User: The target is 5'-nucleotidase.

Target sequence: MLQKDQTVFVLVDVQGKLAEIVHDSEHVLDNLTKLIQGLRVLDVPIIWLEQYPEGLGPTADKISAELQGLKPIPKMTFSACGNLDFMRALNATGRKQVLIAGIETHVCVYQTARRLHELEYDVNLVQDATSSRTESNRDIGIQTMQQAGIKGTSVEMALYELMEKAGTDTFKQVLKIIK

Starting minibinder: SEHRRQALRDFLDYLRRLIASFREMLREHAEKFRAAGGKSGAVIAELRRKLISDIEMYIRLYRSQRRQFLERIAQ

Predicted starting complex, target first:
Amino acid sequence: MLQKDQTVFVLVDVQGKLAEIVHDSEHVLDNLTKLIQGLRVLDVPIIWLEQYPEGLGPTADKISAELQGLKPIPKMTFSACGNLDFMRALNATGRKQVLIAGIETHVCVYQTARRLHELEYDVNLVQDATSSRTESNRDIGIQTMQQAGIKGTSVEMALYELMEKAGTDTFKQVLKIIK
Amino acid sequence: SEHRRQALRDFLDYLRRLIASFREMLREHAEKFRAAGGKSGAVIAELRRKLISDIEMYIRLYRSQRRQFLERIAQ
């Protein structure tokens, strides 16, 4: 069960034209927005990644608008674990429960999730907040991660686990985001 | 073989980056300890815990990369 004080979110490479052409992109971007908004209400730290931003462009405006006050960590490796600034930032949180989402499911998301799992993090893929240019590659990526022991979740599943109980001001704020 | 030579070059390149990062991490912690002045036992204990946590992370990264290298040359 996800715990608010043990959880960190890793946002992978939601950039430029690719963010518009992945399978079901509008739904995925909406879900990412809800996830980020909910996690920020809950004070869950977010580590923001960009692949080769000089060539691939910045994070999509819809997503970066939700990340005010944060800075992206640029990487050249597909797995974020090949970037030592990322590993330092992740370790500094002291958190072992990792939510991961972004694009592409079968490339940077997959390689990062798999390496984090091998490094003994409790990795949870937010399956309705990730995609690839084809539905087939998204589905293969999800299935491969599941077979490797990486847990699956959804935006609502993750946010409800982190909230634990109804009736708080926090619950009301998050409920408005996910409805 | 070329496959094994490339795997070795990749592994050594990673180790050079890991060592450089480790040295920078140590300099950052040394500055934090200096800035604390050694006054509060609780502050010093927390700084020590964070240093140990960072050292343990570097050890895990090395072991993971060594395992990947050994698997690659066994293929």
């Amino acid at each position: 069960m996800l715990q608010k004080d043990q959880t960190v979110f890793v946002l992978v490479d939601v950039q430029g034209k690719l963010a518009e052409i992945v399978h079901d992109s509008e739904h995925v971007l909406d879900n990412l927005t809800k996830l980020i908004q909910g996690l920020r209400v809950l004070d869950v730290p977010i580590i923001w990644l960009e692949q080769y931003p000089e060539g691939l462009g910045p994070t999509a405006d819809k997503i970066s608008a939700e990340l005010q006050g944060l800075k992206p960590i640029p990487k050249m490796t597909f797995s974020a674990c090949g970037n030592l600034d990322f590993m330092r930032a992740l370790n500094a949180t002291g958190r072992k429960q990792v939510l991961i989402a972004g694009i592409e499911t079968h490339v940077c998301v997959y390689q990062t999730a798999r390496r984090l799992h091998e490094l003994e993090y409790d990795v949870n893929l937010v399956q309705d907040a990730t995609s690839s240019r084809t539905e087939s590659n998204r589905d293969i990526g999800i299935q491969t991660m599941q077979q490797a022991g990486i847990k699956g979740t959804s935006v609502e599943m993750a946010l409800y686990e982190l909230m634990e109980k109804a009736g708080t001001d926090t619950f009301k704020q998050v409920l408005k985001i996910i409805k | 073989s070329e496959h094994r030579r490339q795997a070795l070059r990749d592994f050594l390149d990673y180790l050079r980056r890991l060592i450089a990062s480790f040295r920078e991490m140590l300099r950052e912690h040394a500055e934090k300890f200096r800035a604390a002045g050694g006054k509060s036992g609780a502050v010093i204990a927390e700084l020590r815990r964070k240093l140990i946590s960072d050292i343990e992370m570097y050890i895990r990264l090395y072991r993971s990369q060594r395992r990947q290298f050994l698997e690659r040359i066994a293929q």

Every structure and binding outcome here is computed, not measured.

In the first trial, how does the binder replacement Tyr58→Phe change predicted affinity?

Advisor: It probably lowers it. Tyr58, on the binder's second helix, rests against target Arg88. Phenylalanine lacks only the hydroxyl, yet makes no lasting contact, and binder Gln68 also loses its packing against target Arg115. The hydroxyl may help seat the ring beside the arginine. The starting design remains the current lead.

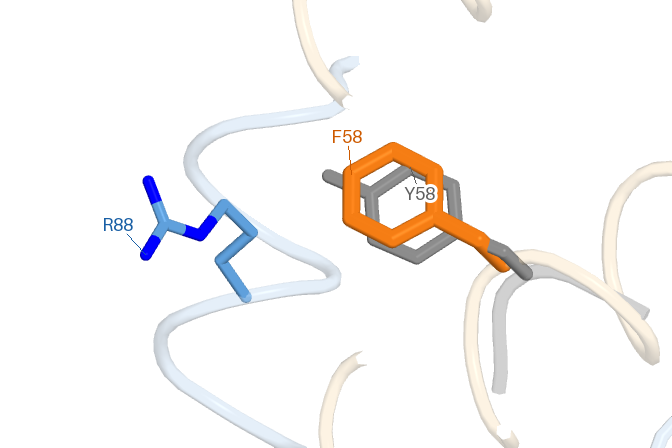
Tyr58→Phe near target Arg88, with the old side chain in gray, the new one in orange and target residues in blue. The close-ups each come from a single predicted structure, whose polar contacts are dashed; the discussion ignores those that don't recur across predictions.

User: True or false: Glu28→Asn strengthens predicted binding.

Advisor: False; modelled binding gets much weaker. Glu28, on the first helix, forms a salt bridge with target Arg88. The shorter, neutral asparagine cannot pair charges and finds no stable partner, while binder Ser21 loses its contact with target Leu84. Glu28 stays.

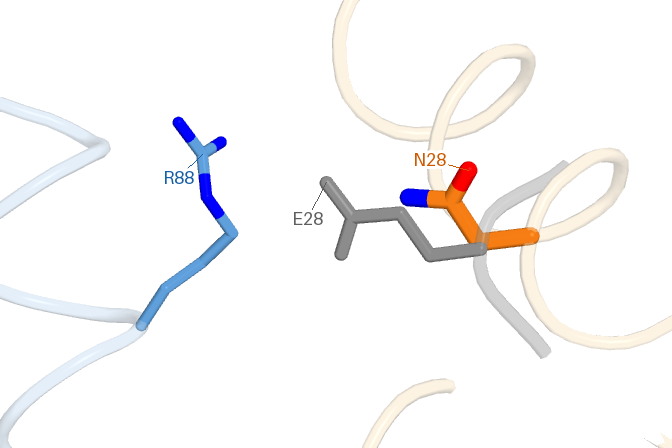
Glu28→Asn, shown with target Arg88.

User: How should a variant combining Met25→Ala, Gln65→Glu, Gln68→His and Ile73→Leu rank against the current lead?

Advisor: Above it in predicted binding, so all four replacements carry forward. On the second helix, Gln65 has no regular partner, whereas Glu65 makes a salt bridge with target Arg115. Gln68 both lies against that arginine and hydrogen-bonds to it; His68 keeps the packing but bonds to target Glu118 instead. Binder Ser64 also gains a hydrogen bond to Arg115.

On the first helix, Ala25 gives up most of methionine's contact with target Arg88. Neither residue at binder position 73 engages the target. The added polar contacts plausibly explain the gain, but this trial cannot credit any single replacement.

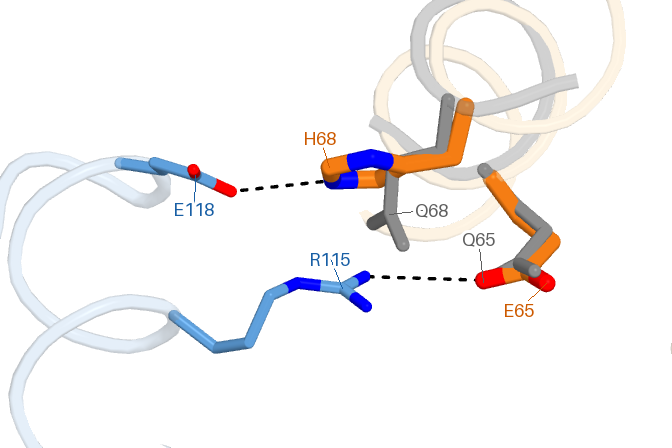
Gln68→His and Gln65→Glu, with target Arg115 and Glu118.

User: Claim: Ser64→Phe gives a better predicted binder than the current lead. Agree or disagree?

Advisor: Disagree; it is expected to bind far worse. Ser64 hydrogen-bonds to target Arg115, and with phenylalanine there the binder cannot be placed reliably on the target. The large, nonpolar ring may fit poorly, though there are no dependable new contacts to confirm that.

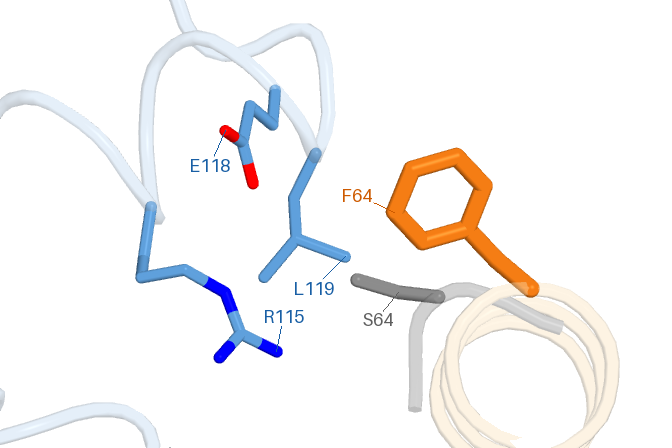
Ser64→Phe laid onto the earlier design's pose, with target Arg115, Glu118 and Leu119.

User: What does Ser21→Leu do to affinity?

Advisor: It is predicted to lower it sharply. Ser21, on the first helix, sits against target Leu84. Leucine might seem a natural partner for that hydrophobic residue, but the variant has no trustworthy bound arrangement. One inference is that this spot has room only for a small side chain, and the lead keeps its serine.

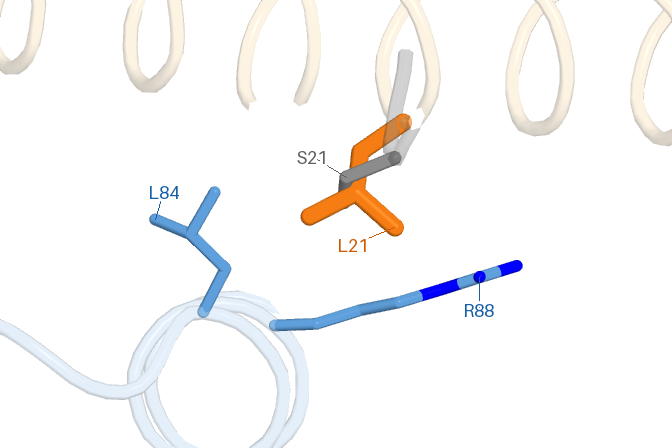
Ser21→Leu, with target Leu84 and Arg88.

User: True or false: Ser64→His improves modelled binding.

Advisor: False; predicted binding is essentially unchanged. In place of serine's hydrogen bond to target Arg115, histidine nestles against Arg115, Glu118 and Leu119 and hydrogen-bonds to Glu118. Binder His68 loses its own bond to that glutamate, so gains and losses may cancel. The current lead stands.

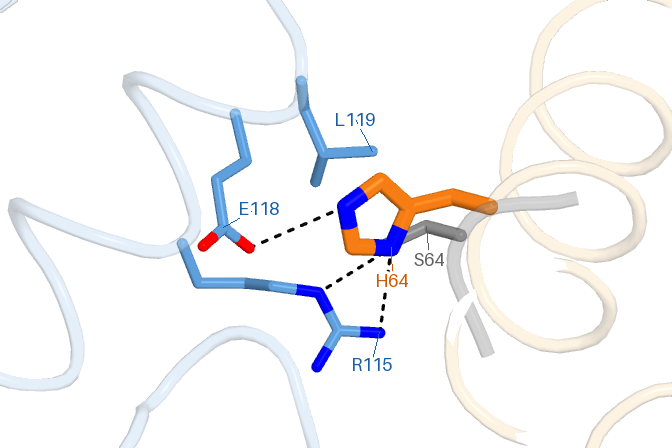
Ser64→His, with target Arg115, Glu118 and Leu119.

User: Where does Ser64→Val rank against the current lead?

Advisor: Above it in computed binding, making it the new lead. Valine gives up the hydrogen bond to target Arg115 and packs against target Glu118 and Leu119. A compact nonpolar group seems to suit the leucine and the carbon portion of the glutamate. Hydrophobicity alone cannot explain it, given phenylalanine's result, so size probably matters too.

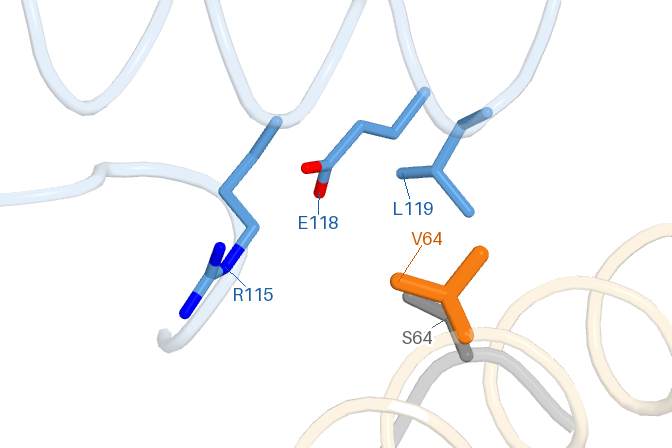
Ser64→Val, with target Arg115, Glu118 and Leu119.

User: Claim: combining Arg17→Lys, Tyr58→Phe, Arg60→Ala and Glu65→Ile improves predicted binding. Agree or disagree?

Advisor: Disagree; the variant is computed to bind much worse, and none of these is kept. In the current lead, Arg17 on the first helix grazes target Gly82 and Leu84, and Tyr58 now only brushes target Arg88. Binder Arg60 lies near target Lys96, and binder Glu65 pairs with target Arg115. None of the four new residues holds a contact. The lost salt bridge and the previously unfavorable Tyr58→Phe are both suspects, but their effects cannot be separated from the others.

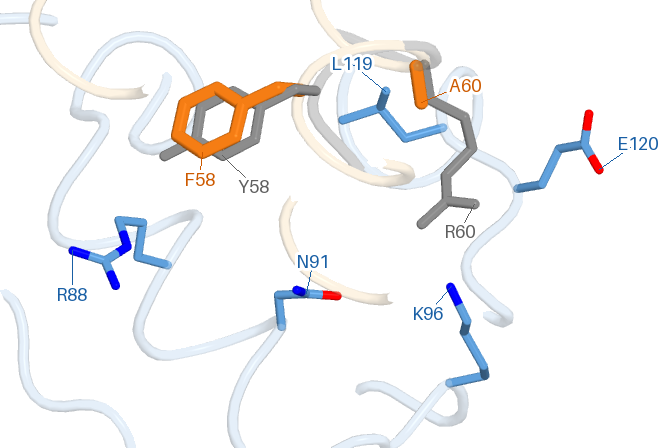
Arg60→Ala and Tyr58→Phe, with target Arg88, Asn91, Lys96, Leu119 and Glu120.

User: How does Arg60→Trp change affinity?

Advisor: Predicted affinity falls steeply. Arg60, on the second helix, puts a positive charge near another, Lys96 in a target loop. Tryptophan removes that potential repulsion, yet the binder no longer settles into a credible position. The broad, rigid ring may be harder to accommodate than the flexible arginine, which stays.

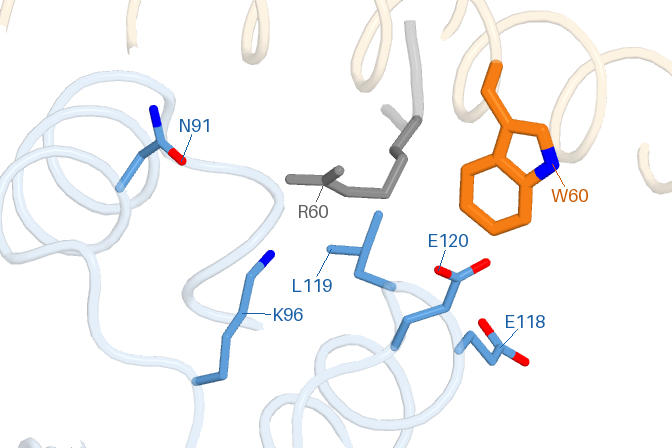
Arg60→Trp laid onto the earlier design's pose, with target Asn91, Lys96, Glu118, Leu119 and Glu120.

User: True or false: Asp54→Glu strengthens predicted binding.

Advisor: True, modelled binding improves, and this becomes the current lead. Asp54, on the second helix, hydrogen-bonds to target Asn91 but by now lacks the salt bridge to target Arg88 seen in the starting design. Glutamate carries the same charge with one more carbon, and it both lies along Arg88 and forms that bridge. The extra reach apparently outweighs losing two hydrogen bonds to Asn91, the aspartate's and a backbone bond involving binder Ser53.

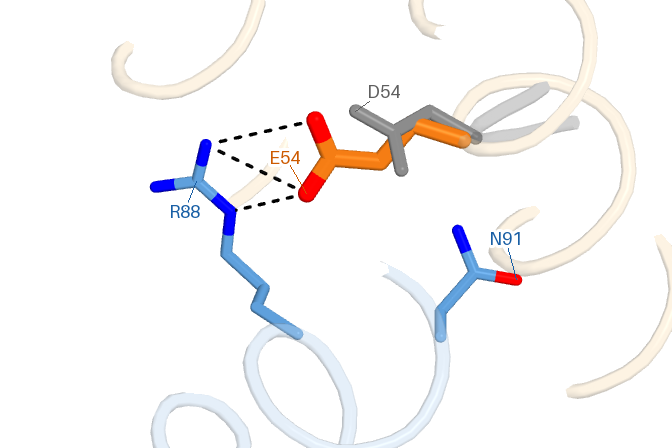
Asp54→Glu, with target Arg88 and Asn91.

User: With Glu54 in place, how should Glu28→Asn rank against the current lead?

Advisor: Below it in predicted binding. Asparagine again forfeits the salt bridge to target Arg88, and binder Glu54 loses its bridge as well. This suggests that Glu28 helps hold the arginine where Glu54 can reach it. Both glutamates stay.

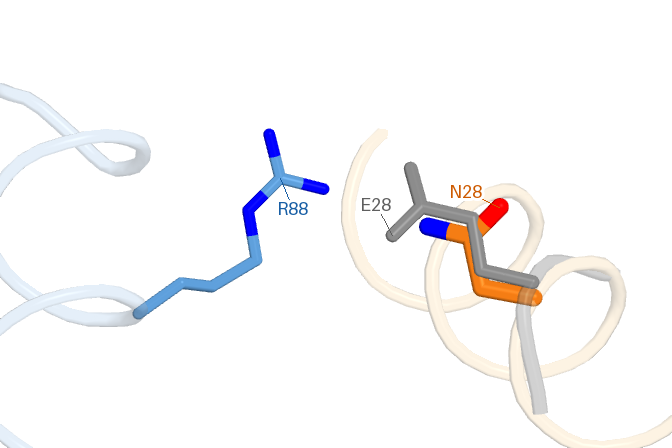
Glu28→Asn, drawn with target Arg88.

User: Claim: Arg67→Phe makes a better predicted binder. Agree or disagree?

Advisor: Disagree; computed binding is about equal. Arg67, on the second helix, only skims target Glu118, and phenylalanine establishes no contact. The position seems peripheral, with little to lose, and the lead keeps arginine.

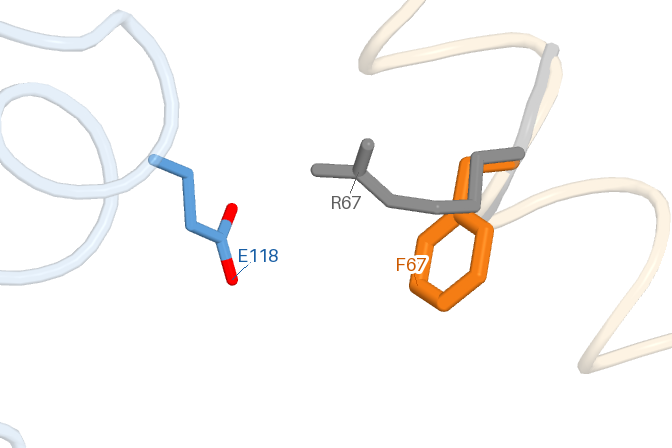
Arg67→Phe, with target Glu118.

User: What happens to affinity with Arg60→Asn?

Advisor: It is expected to stay about the same, and the replacement is not adopted. In the current lead, Arg60 leans on target Leu119 while still lying near target Lys96. Asparagine removes the like charge but keeps only a faint contact with the leucine, so the two effects may offset each other.

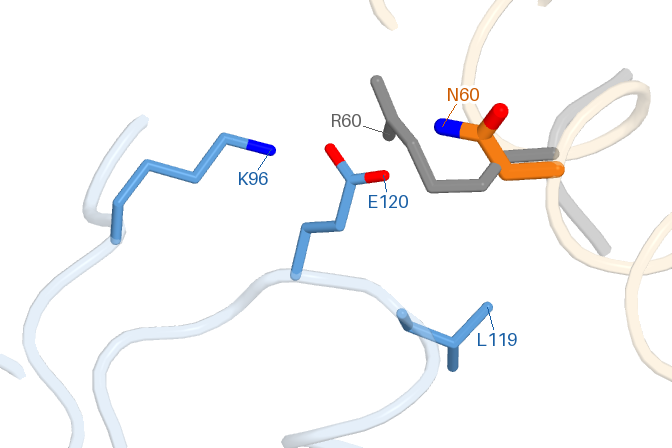
Arg60→Asn, with target Lys96, Leu119 and Glu120.

User: True or false: Glu28→Val tightens modelled binding.

Advisor: False; predicted binding gets far weaker. Valine loses the salt bridge to target Arg88 and offers no lasting contact in return. Polar and nonpolar substitutes both fall short here, which points to glutamate's charge and reach as the useful features.

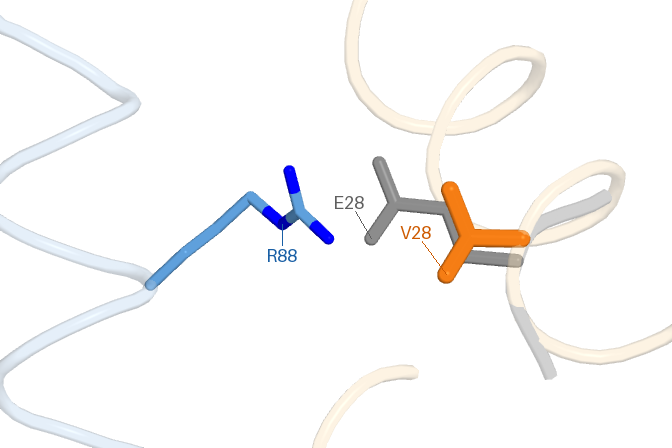
Glu28→Val, with target Arg88.

User: How should Glu65→Gln rank against the current lead?

Advisor: Level with it in predicted binding, so Glu65 stays. Its salt bridge to target Arg115 gives way to a glancing contact from glutamine. The contacts do not explain why this costs so little, but the result cautions against crediting that bridge alone for the earlier four-replacement gain.

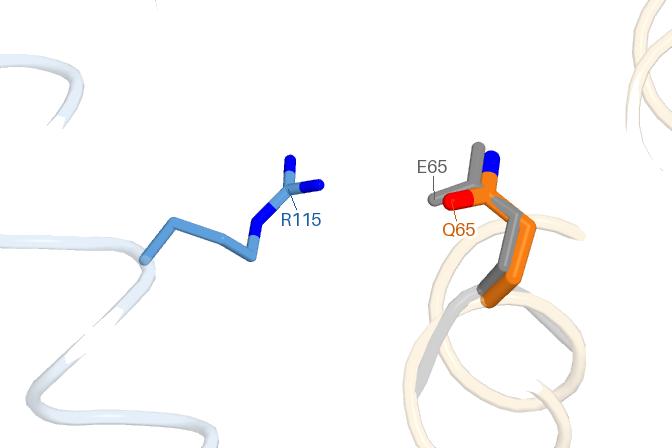
Glu65→Gln, with target Arg115.

User: Which design comes out best overall?

Advisor: The one carrying Met25→Ala, Asp54→Glu, Ser64→Val, Gln65→Glu, Gln68→His and Ile73→Leu. It is predicted to bind far better than the starting design, with a confidently modelled interface.

Final sequence: SEHRRQALRDFLDYLRRLIASFREALREHAEKFRAAGGKSGAVIAELRRKLISEIEMYIRLYRVERRHFLERLAQ

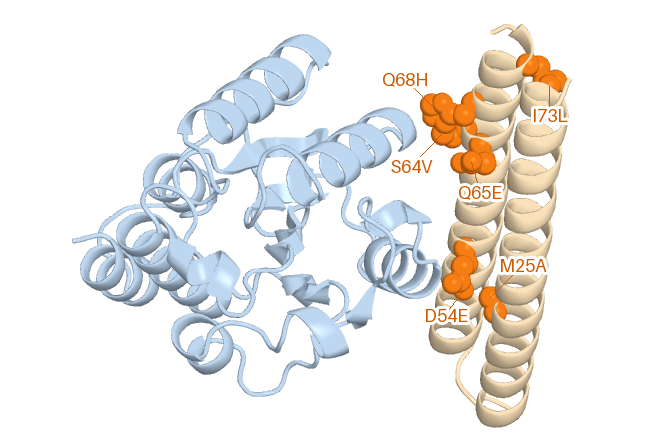
The whole final complex, with the target in pale blue, the binder in pale orange and side chains that differ from the start as orange spheres.

User: What does this target want from a binder?

Advisor: The predictions favor glutamates at binder positions 28 and 54, both paired with target Arg88, and a compact nonpolar residue such as valine at 64, against target Glu118 and Leu119. They also prefer serine to leucine at 21 and tyrosine to phenylalanine at 58.

Further packing comes from binder Leu18 against target Leu84, binder Met57 against target Met87, Arg88 and Asn91, and binder Leu61 against target Met87 and Leu119. Binder Ser53 and His68 hydrogen-bond to target Asn91 and Glu118, respectively. No trial tests any of these five positions alone.

Modelled binding tolerates asparagine at 60, glutamine at 65 or phenylalanine at 67, so not every charge is needed. The predictions argue most strongly against removing the charge at 28 and against adding bulk with leucine at 21, tryptophan at 60 or phenylalanine at 64.